A nanobody for an arginine-rimmed helical patch on sialate O-acetylesterase

The target is sialate O-acetylesterase from Edwardsiella tarda, an enzyme that removes acetyl groups from sialic acids; the chain used here may be one domain of it. The site poses a mixed chemical problem. Its middle is a helical surface of small or nonpolar residues, A78, L79, A82 and A85, with the polar H75 and Q81 close by. Around this lie positively charged arginines, among them R20, R27 and R86. A binder has to cover the greasy part and also answer the charge.

The binder is a nanobody, a single antibody domain that makes contact mainly through three loops, CDR1, CDR2 and CDR3. Both chains are numbered sequentially from their first residue. Everything said here about structure or binding is computed, and none of it has been measured.

Target sequence: MPCARGGSAFTQETWGLSSRTRCDGGRLSLGVATPLYQDLRDRTRAALRHNPDNRLLAVIWMQGEFDLTTAEYAHQPALFQAMVARFRADMADMAPQMAGGRADRVPWICGDTCAYWQTTYPRQYATIYGAYRHCPLPALHFVPLMYDAQGMATPSNAPADDPDNPAMHYYGAASRDASNWTTALRAAHFSAPARRSLIPERLVAAILRHAQLPAETTSG
Starting binder sequence: QVQLVESGGGLVQAGGSLRLSCAASGFTQDKSIIWWYRQAPGKEREWVAAIDIEFGLTWYADSVKGRFTISRDNAKNTVYLQMNSLKPEDTAVYYCNVAAADEDDELYFYWGQGTQVTVSA

Computed backbone of the complex, before any changes:
Amino acid sequence: MPCARGGSAFTQETWGLSSRTRCDGGRLSLGVATPLYQDLRDRTRAALRHNPDNRLLAVIWMQGEFDLTTAEYAHQPALFQAMVARFRADMADMAPQMAGGRADRVPWICGDTCAYWQTTYPRQYATIYGAYRHCPLPALHFVPLMYDAQGMATPSNAPADDPDNPAMHYYGAASRDASNWTTALRAAHFSAPARRSLIPERLVAAILRHAQLPAETTSG
Amino acid sequence: QVQLVESGGGLVQAGGSLRLSCAASGFTQDKSIIWWYRQAPGKEREWVAAIDIEFGLTWYADSVKGRFTISRDNAKNTVYLQMNSLKPEDTAVYYCNVAAADEDDELYFYWGQGTQVTVSA
């Protein structure tokens, strides 16, 4: 098969922006012009319209890894922050269903990634995840996930190490050679035990800490 | 077709000022982001500043904060980079670029040809 460069722009692992100047290395996975942003917006609005008692409590953002591999990685923070601003503008007319009563008070919970990505792309990680960590937008919060409470790297899988899928040889990962940044000795995904414990525990704690629930319900 | 044209580069003494322009056409600008990059001889291309047209958000690299200001003309289609307190380290070719969707609904980065800025000691 041809490499992911030309054919896999919209998968979670290889999603990014194509460049007319051929600044290859992958494609950035976000931006308000993309179908995925429009889907996020439209599905969120549909869920809120389905029942007027529905509330948007938080947005969980667990993206950034594939953008680390692109030559245009430094574009990502501006694309992300502009997307957050546009999402808030696109939800402004639904303020009664927003936590805190305003779209700009709905927290965005931006999760960290595993140590593999920082080790493999240290400058790119500092740029993209540093911007999540120090974002100037209101109600945007970074959740550290890379280390456990003892300071040890949160466990991540090599492809063959998934206990939920022991017959799978790295489920959905790209190539096993250096040109595709993933090999059997590297672990690009949080382990299944971590995904059932530390990861959701810290994300839920952040949601509970930062979400502003509506003060009351209207009585009929 | 997307077109970006930089202008306003030149030779200036340290401590001086220049204003670069990026004239953009061939795409819907009202929801776009314009970046300025620079590349000095023998160095990698370096991000400098960005502006989001719709919301007026701006971003600056640490090396230029407080000295450079990115802005947009109210008449539209032109983004400016005001460069004050210039240093010899600012010597580079300056590029603007934009991310825009083409007829295939795919998002691409488009770059101008660049404008030379030279800051003499």
């Amino acid at each position: 098969m041809p490499c992911a460069r030309g054919g896999s722009a919209f998968t979670q692992e290889t999603w990014g922006l194509s460049s007319r100047t051929r600044c290859d290395g992958g494609r950035l996975s976000l931006g308000v012009a993309t179908p995925l942003y429009q889907d996020l917006r439209d599905r969120t609005r549909a869920a809120l319209r389905h029942n007027p008692d529905n509330r948007l409590l938080a947005v969980i953002w667990m993206q950034g890894e594939f953008d680390l591999t692109t030559a245009e990685y430094a574009h990502q923070p501006a694309l992300f922050q502009a997307m957050v601003a546009r999402f808030r503008a696109d939800m402004a007319d639904m303020a009664p269903q927003m936590a805190g009563g305003r779209a700009d008070r709905v927290p965005w919970i931006c999760g960290d990634t595993c140590a593999y990505w920082q080790t493999t792309y240290p400058r790119q990680y500092a740029t993209i995840y540093g911007a999540y960590r120090h974002c100037p937008l209101p109600a945007l919060h970074f959740v550290p996930l890379m280390y456990d409470a003892q300071g040890m790297a949160t466990p991540s899988n090599a492809p063959a190490d998934d206990p939920d899928n022991p017959a799978m040889h790295y489920y959905g990962a790209a190539s096993r050679d250096a040109s595709n940044w993933t090999t059997a000795l590297r672990a690009a995904h949080f382990s299944a035990p971590a995904r059932r414990s530390l990861i959701p525990e810290r994300l839920v704690a952040a949601i509970l800490r930062h979400a502003q629930l509506p003060a009351e319900t209207t009585s009929g | 077709q997307v077109q970006l044209v930089e202008s306003g580069g030149g030779l200036v003494q340290a401590g001086g000022s220049l204003r670069l322009s990026c004239a953009a056409s061939g795409f819907t600008q009202d929801k776009s982001i314009i970046w300025w990059y620079r590349q000095a001889p023998g160095k990698e291309r370096e991000w400098v500043a960005a502006i989001d047209i719709e919301f007026g958000l701006t971003w600056y690299a640490d090396s230029v904060k407080g000295r450079f200001t990115i802005s947009r003309d109210n008449a539209k289609n032109t983004v400016y980079l005001q460069m004050n307190s210039l240093k010899p380290e600012d010597t580079a070719v300056y590029y603007c670029n934009v991310a825009a969707a083409d007829e295939d609904d795919e998002l691409y980065f488009y770059w101008g040809q660049g404008t030379q800025v030279t800051v003499s000691a």

In the starting binder, I33 and W35 of CDR1 lie on the helix around A78 and L79, and F55 of CDR2 covers A85, R86 and A89. E54 forms a salt bridge with R86, and E106 of CDR3 forms one with R27. F109 of CDR3 sits against L17, L28, E72 and H75. This is the first parent sequence; each design below changes the parent sequence of the moment, which is replaced only when a design is predicted to bind more tightly.

Q: F55 lies in CDR2. What does the substitution F55Q do?

A: It is predicted to bind much more weakly, so the parent sequence stays. F55 covers A85, R86 and the far alanine, A89. With Q55 the model settles on no reliable arrangement, so no new contacts can be read. A likely reason is that glutamine, being polar and lacking an aromatic ring, is a poor replacement on a surface rich in alanine.

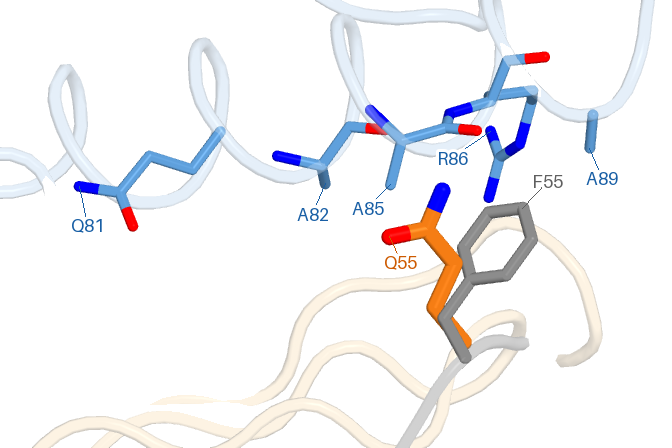
F55Q, with the old side chain in gray, the new one in orange and the target's Q81, A82, A85, R86 and A89 in blue, the variant laid onto the parent's pose. Dashes in these pictures mark polar contacts in a single prediction; the description keeps to bonds found in a majority of the models.

Q: Next to it in CDR2 is E54. What follows from E54W?

A: This design, too, is predicted to bind much more weakly, and it is not kept. E54 carries a negative charge that pairs with the target's R86. Tryptophan has no charge to offer, which probably accounts for much of the loss, although the binding pose is too uncertain to show where W54 goes.

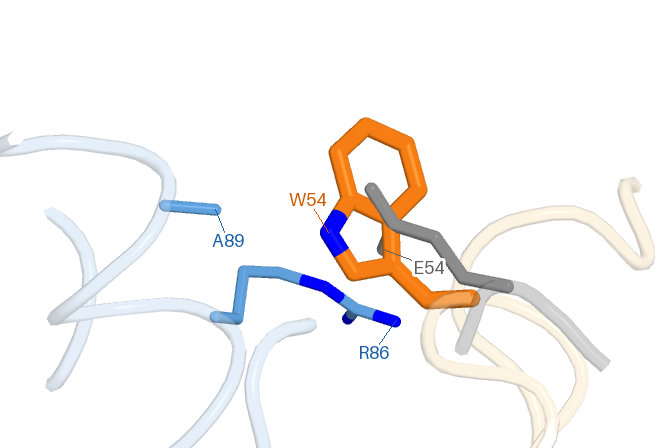
E54W, with the target's R86 and A89 drawn and the variant laid onto the parent's pose.

Q: Y108 is in CDR3. How does Y108E fare?

A: It is predicted to bind more tightly and becomes the parent sequence. Y108 has no steady contact with the target, whereas E108 forms a salt bridge with R27. The binder also shifts: D102 now pairs with R27 as well, D105 rests against P35, and L107 reaches L79. Added negative charge near an arginine plausibly helps, though the shift means that E108 may not act alone.

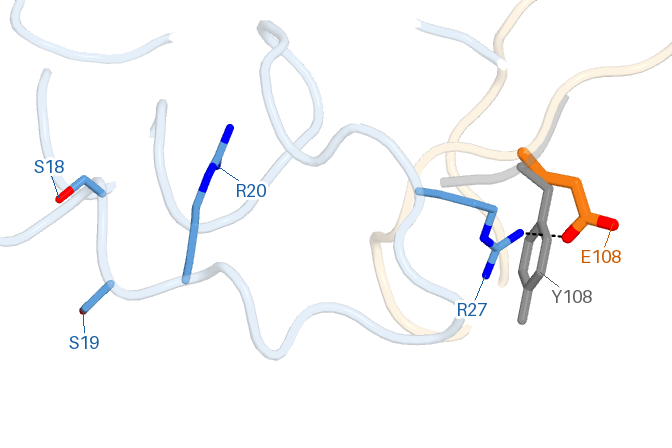
Y108E, with the target's S18, S19, R20 and R27 drawn.

Q: T58 is a CDR2 residue. What is the effect of T58I?

A: Tighter binding is predicted, and I58 is carried forward. The contacts do not say why: neither the threonine nor the isoleucine holds steadily to any target residue, and no other contact is seen to change.

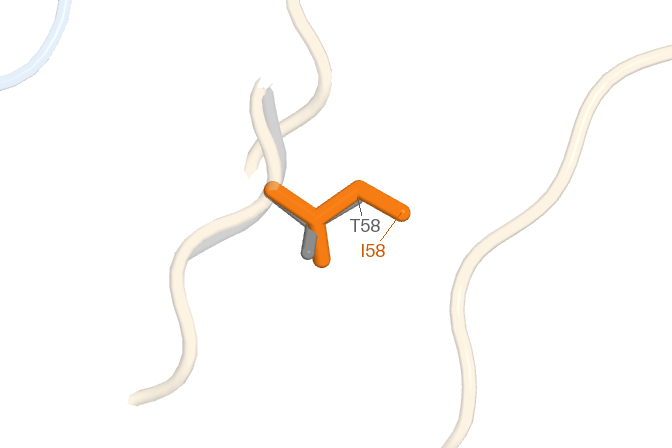
T58I, with no target residue close enough to be drawn.

Q: Three substitutions now come together: D52I and W59Y in CDR2, and D102P in CDR3. What is the result?

A: The design is predicted to bind more weakly, and the parent sequence is retained. I52 does gain contact with A78, Q81 and A82, where D52 only grazes A82. Y59 keeps the hydrogen bond to Q81 and meets P136, but gives up W59's contact with A78. Neither D102 nor P102 holds the target steadily in this comparison. Elsewhere, L57 loses Q81 and D105 loses P35. The extra contact at position 52 evidently does not make up for the rest, but the three effects cannot be separated.

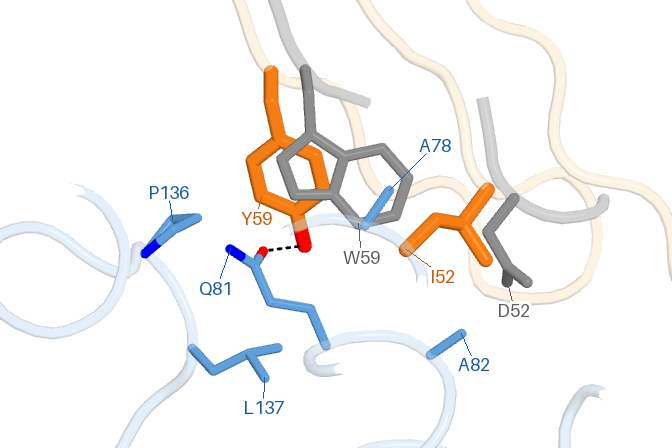
D52I and W59Y, with the target's A78, Q81, A82, P136 and L137 drawn.

Q: D105 lies in CDR3. What happens with D105G?

A: It is predicted to bind more tightly, and G105 joins the parent sequence. D105 rests against P35; G105 makes only slight contact with T34 and P35, while A101 gains contact with A33. Perhaps a charged side chain gains little beside a nonpolar proline, so that losing it costs little.

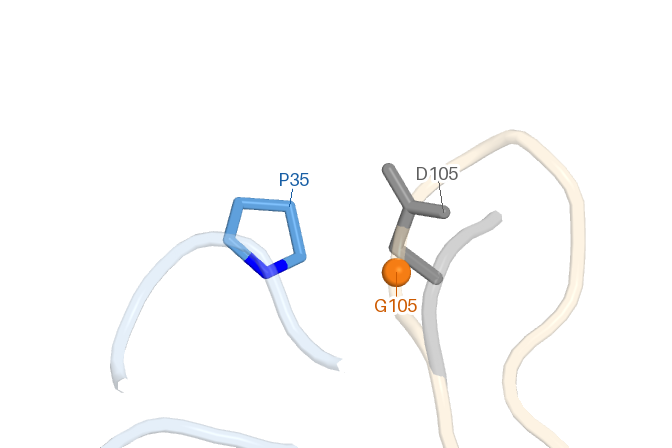
D105G, with the target's P35 drawn.

Q: F55 comes up again, this time as F55L. Does a nonpolar side chain serve here?

A: The prediction is much weaker binding, and F55 remains. L55 touches A82 and A85 but no longer reaches R86 or A89, and L57 loses its contact with Q81. Leucine is greasy but smaller than phenylalanine and not aromatic, so greasiness alone does not seem to be enough at this position.

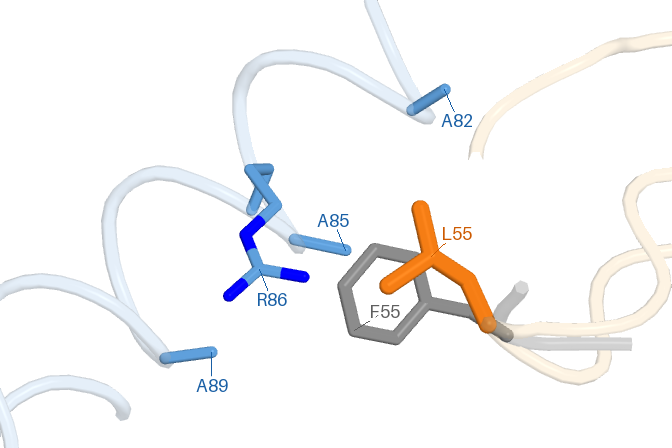
F55L, with the target's A82, A85, R86 and A89 drawn.

Q: E106 is in CDR3. What does E106V change?

A: Almost nothing: predicted binding is about the same, and the parent sequence is left as it was. In this parent E106 only brushes R5, having no salt bridge to lose, while V106 lies against R27. The modest part played by E106 in this pose may explain the even result.

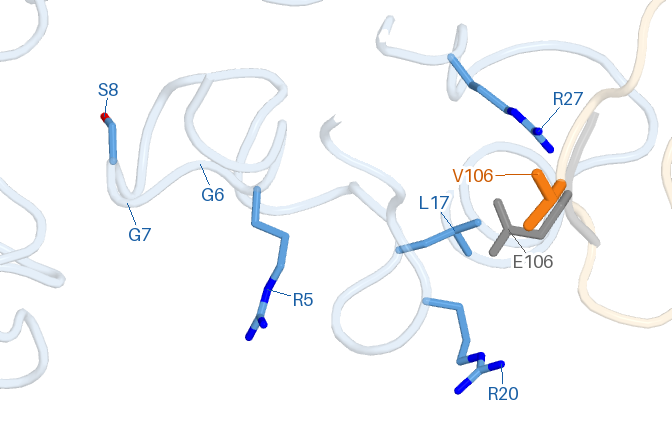
E106V, with the target's R5, G6, G7, S8, L17, R20 and R27 drawn.

Q: The next design combines I33T in CDR1 with E106N and L107D in CDR3. How does it do?

A: It is predicted to bind much more weakly and is set aside. I33 covers A78, L79 and A82, and L107 covers T34 and L79; E106 has only its slight contact with R5. The model gives no dependable pose for the new side chains. Placing polar T33 and charged D107 where nonpolar residues meet L79 is a plausible cause, but the design cannot tell their shares apart.

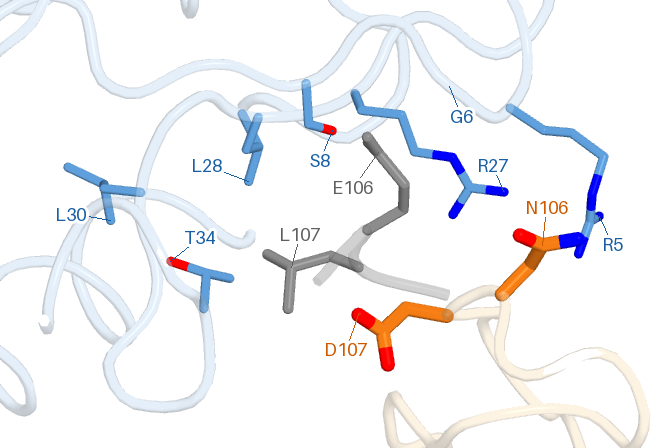
E106N and L107D, with the target's R5, G6, S8, R27, L28, L30 and T34 drawn and the variant laid onto the parent's pose.

Q: A101 is a small residue in CDR3. What does A101F bring?

A: Much weaker binding is predicted, and A101 is kept. The alanine sits against A33, but F101 finds no steady contact with the target, and the whole binder moves. The size of phenylalanine is the likely problem, as it may not fit where alanine does.

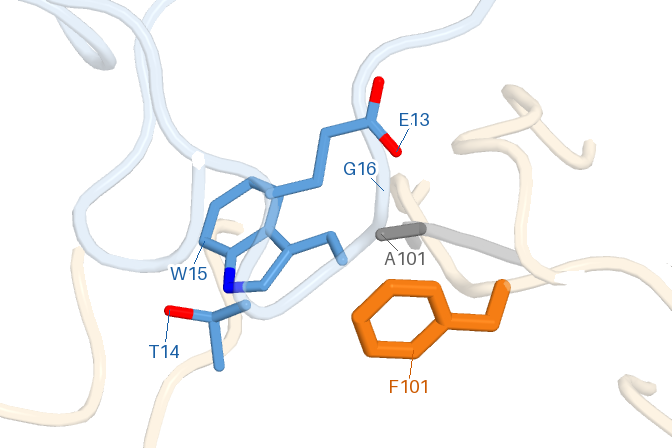
A101F, with the target's E13, T14, W15 and G16 drawn and the old binder laid onto the new pose.

Q: What if I33W in CDR1, F55M in CDR2 and F109Y in CDR3 are made together?

A: This design is predicted to bind much more weakly, so none of the three is carried on. In the parent sequence I33 covers A78, L79 and A82, F55 covers A85, R86 and A89, and F109 lies against E72 and H75. All three contacts become unreadable because the new pose is not trustworthy. M55 lacks the aromatic ring of F55, which may contribute, but no single substitution can be blamed.

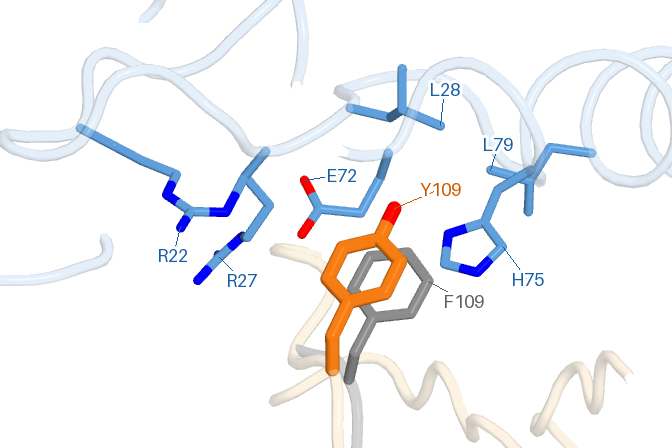
F109Y, with the target's R22, R27, L28, E72, H75 and L79 drawn.

Q: L57 is in CDR2. What comes of L57W?

A: The predicted binding is much weaker, and L57 stays. Leucine here touches Q81 and L137. No reliable position emerges for W57, so the explanation is tentative: tryptophan is far bulkier and may not be accommodated in the same space.

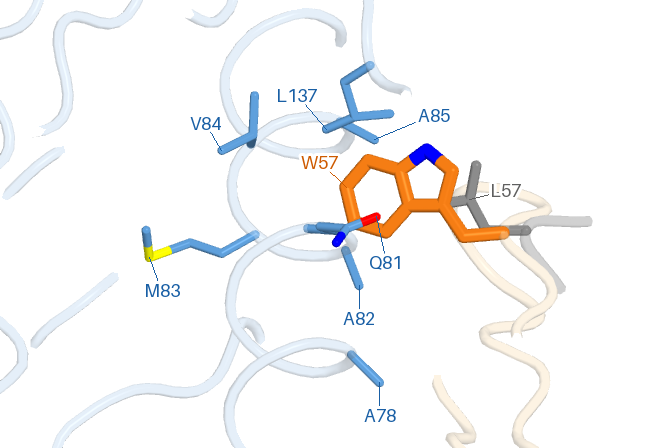
L57W, with the target's A78, Q81, A82, M83, V84, A85 and L137 drawn and the variant laid onto the parent's pose.

Q: K31I and S32G in CDR1 are joined by D52E in CDR2. What is the outcome?

A: The design is predicted to bind more tightly, and all three substitutions enter the parent sequence. K31 places a positive charge close to the target's R86, whereas I31 rests on A33. Removing that repulsion is a plausible gain. Neither S32 nor G32 has a steady contact, and position 52 only skims A82 before and after. Elsewhere, D104 and E106 now reach R20 and A101 moves from A33 to T34, while L57 loses its firm hold on Q81 and L137. The benefit belongs to the set, since no substitution is tested alone.

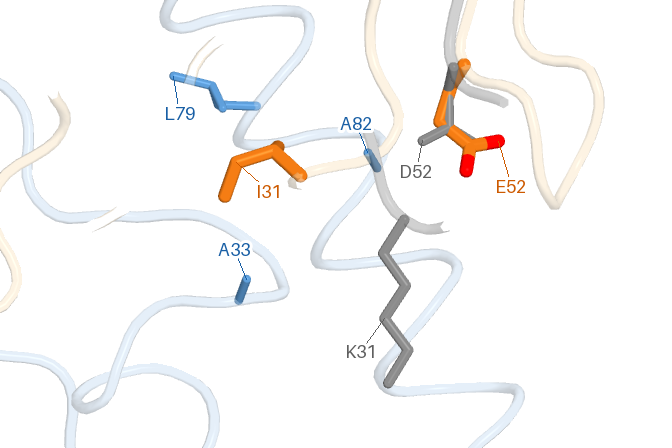
K31I and D52E, with the target's A33, L79 and A82 drawn and the old binder laid onto the new pose.

Q: L57Y in CDR2 is combined with D102W and F109S in CDR3. How does this one fare?

A: Binding is predicted to be much weaker, and the parent sequence is unchanged. Before the change, L57 has only light contacts, D102 forms a salt bridge with R27, and F109 covers L28, E72 and H75. Afterwards no contact can be assigned with confidence. Losing the charge of D102 and the aromatic bulk of F109 could both hurt, but the design does not divide the blame.

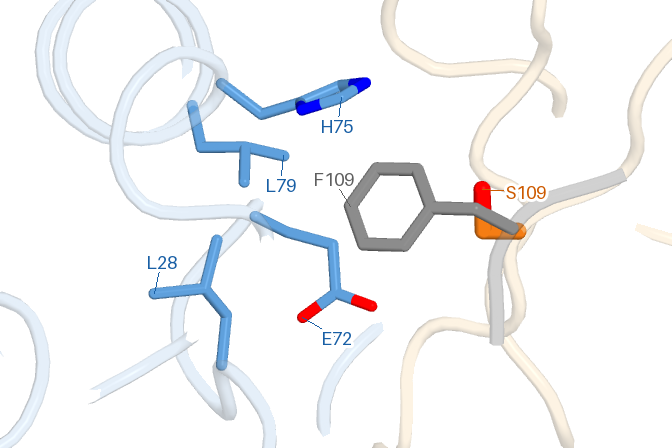
F109S, with the target's L28, E72, H75 and L79 drawn and the variant laid onto the parent's pose.

Q: I33 in CDR1 returns, now as I33V. Does so small a change matter?

A: Yes: it is predicted to bind much more weakly, and I33 is retained. Isoleucine touches A78, L79 and A82, but V33 keeps only A78. In CDR3, D104 and E106 lose their contact with R20, A101 goes back from T34 to A33, and L107 gains T34. Valine is slightly smaller, which fits the lost reach, and the changes in CDR3 may add to the cost.

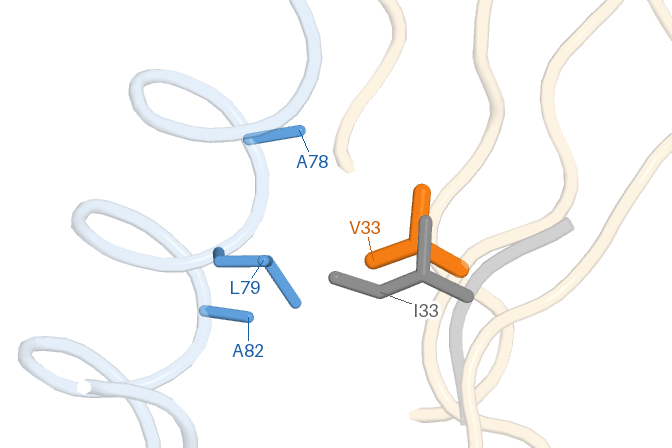
I33V, with the target's A78, L79 and A82 drawn.

The best design is therefore the parent sequence carrying Y108E, T58I, D105G, K31I, S32G and D52E. It is predicted to bind far more tightly than the starting binder, with a confidently modelled interface.

Final binder sequence: QVQLVESGGGLVQAGGSLRLSCAASGFTQDIGIIWWYRQAPGKEREWVAAIEIEFGLIWYADSVKGRFTISRDNAKNTVYLQMNSLKPEDTAVYYCNVAAADEDGELEFYWGQGTQVTVSA

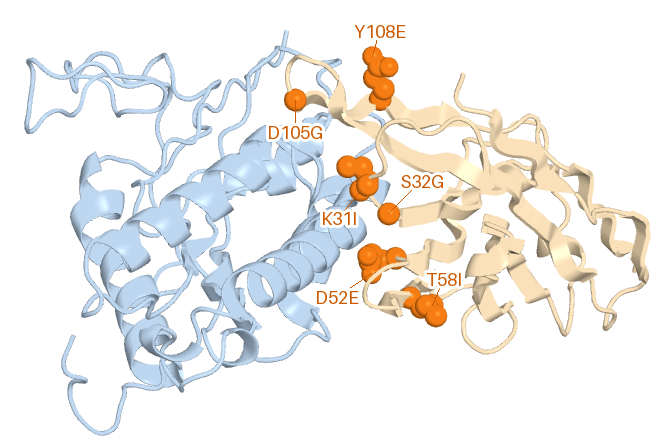
The whole final complex, with the target in pale blue, the binder in pale orange and the side chains that differ from the starting binder shown as orange spheres.

What does this target want from a binder? On its helix, the predictions favor nonpolar side chains of the right size. I33 covers A78, L79 and A82, and even valine is predicted to be a costly substitute. F55 covers A85, R86 and A89; glutamine and leucine each fail there in the predictions, so a large aromatic side chain looks best. W35 and W59 also lie on this surface, but W35 is never varied and W59 changes only in company.

Toward the arginines, the predictions favor negative charge. E54 pairs with R86, and tryptophan is a poor replacement. In the final model D102, E106 and E108 pair with R27, while D104 and E106 pair with R20. Of these, only E108 is supported by a favorable substitution of its own. E106 tolerates valine in an earlier pose, where it has no salt bridge, so its value in the final pose remains untested. A lysine at position 31, near R86, is best avoided, though the evidence comes from a combined change.

Size matters in the remaining loop positions. A101 should stay small, and L57 should not become tryptophan. F109, against L28, E72 and H75, is probably worth keeping, but it is varied only alongside other residues. Glycine at 105 and isoleucine at 58 are also favored, the latter for reasons the contacts do not reveal.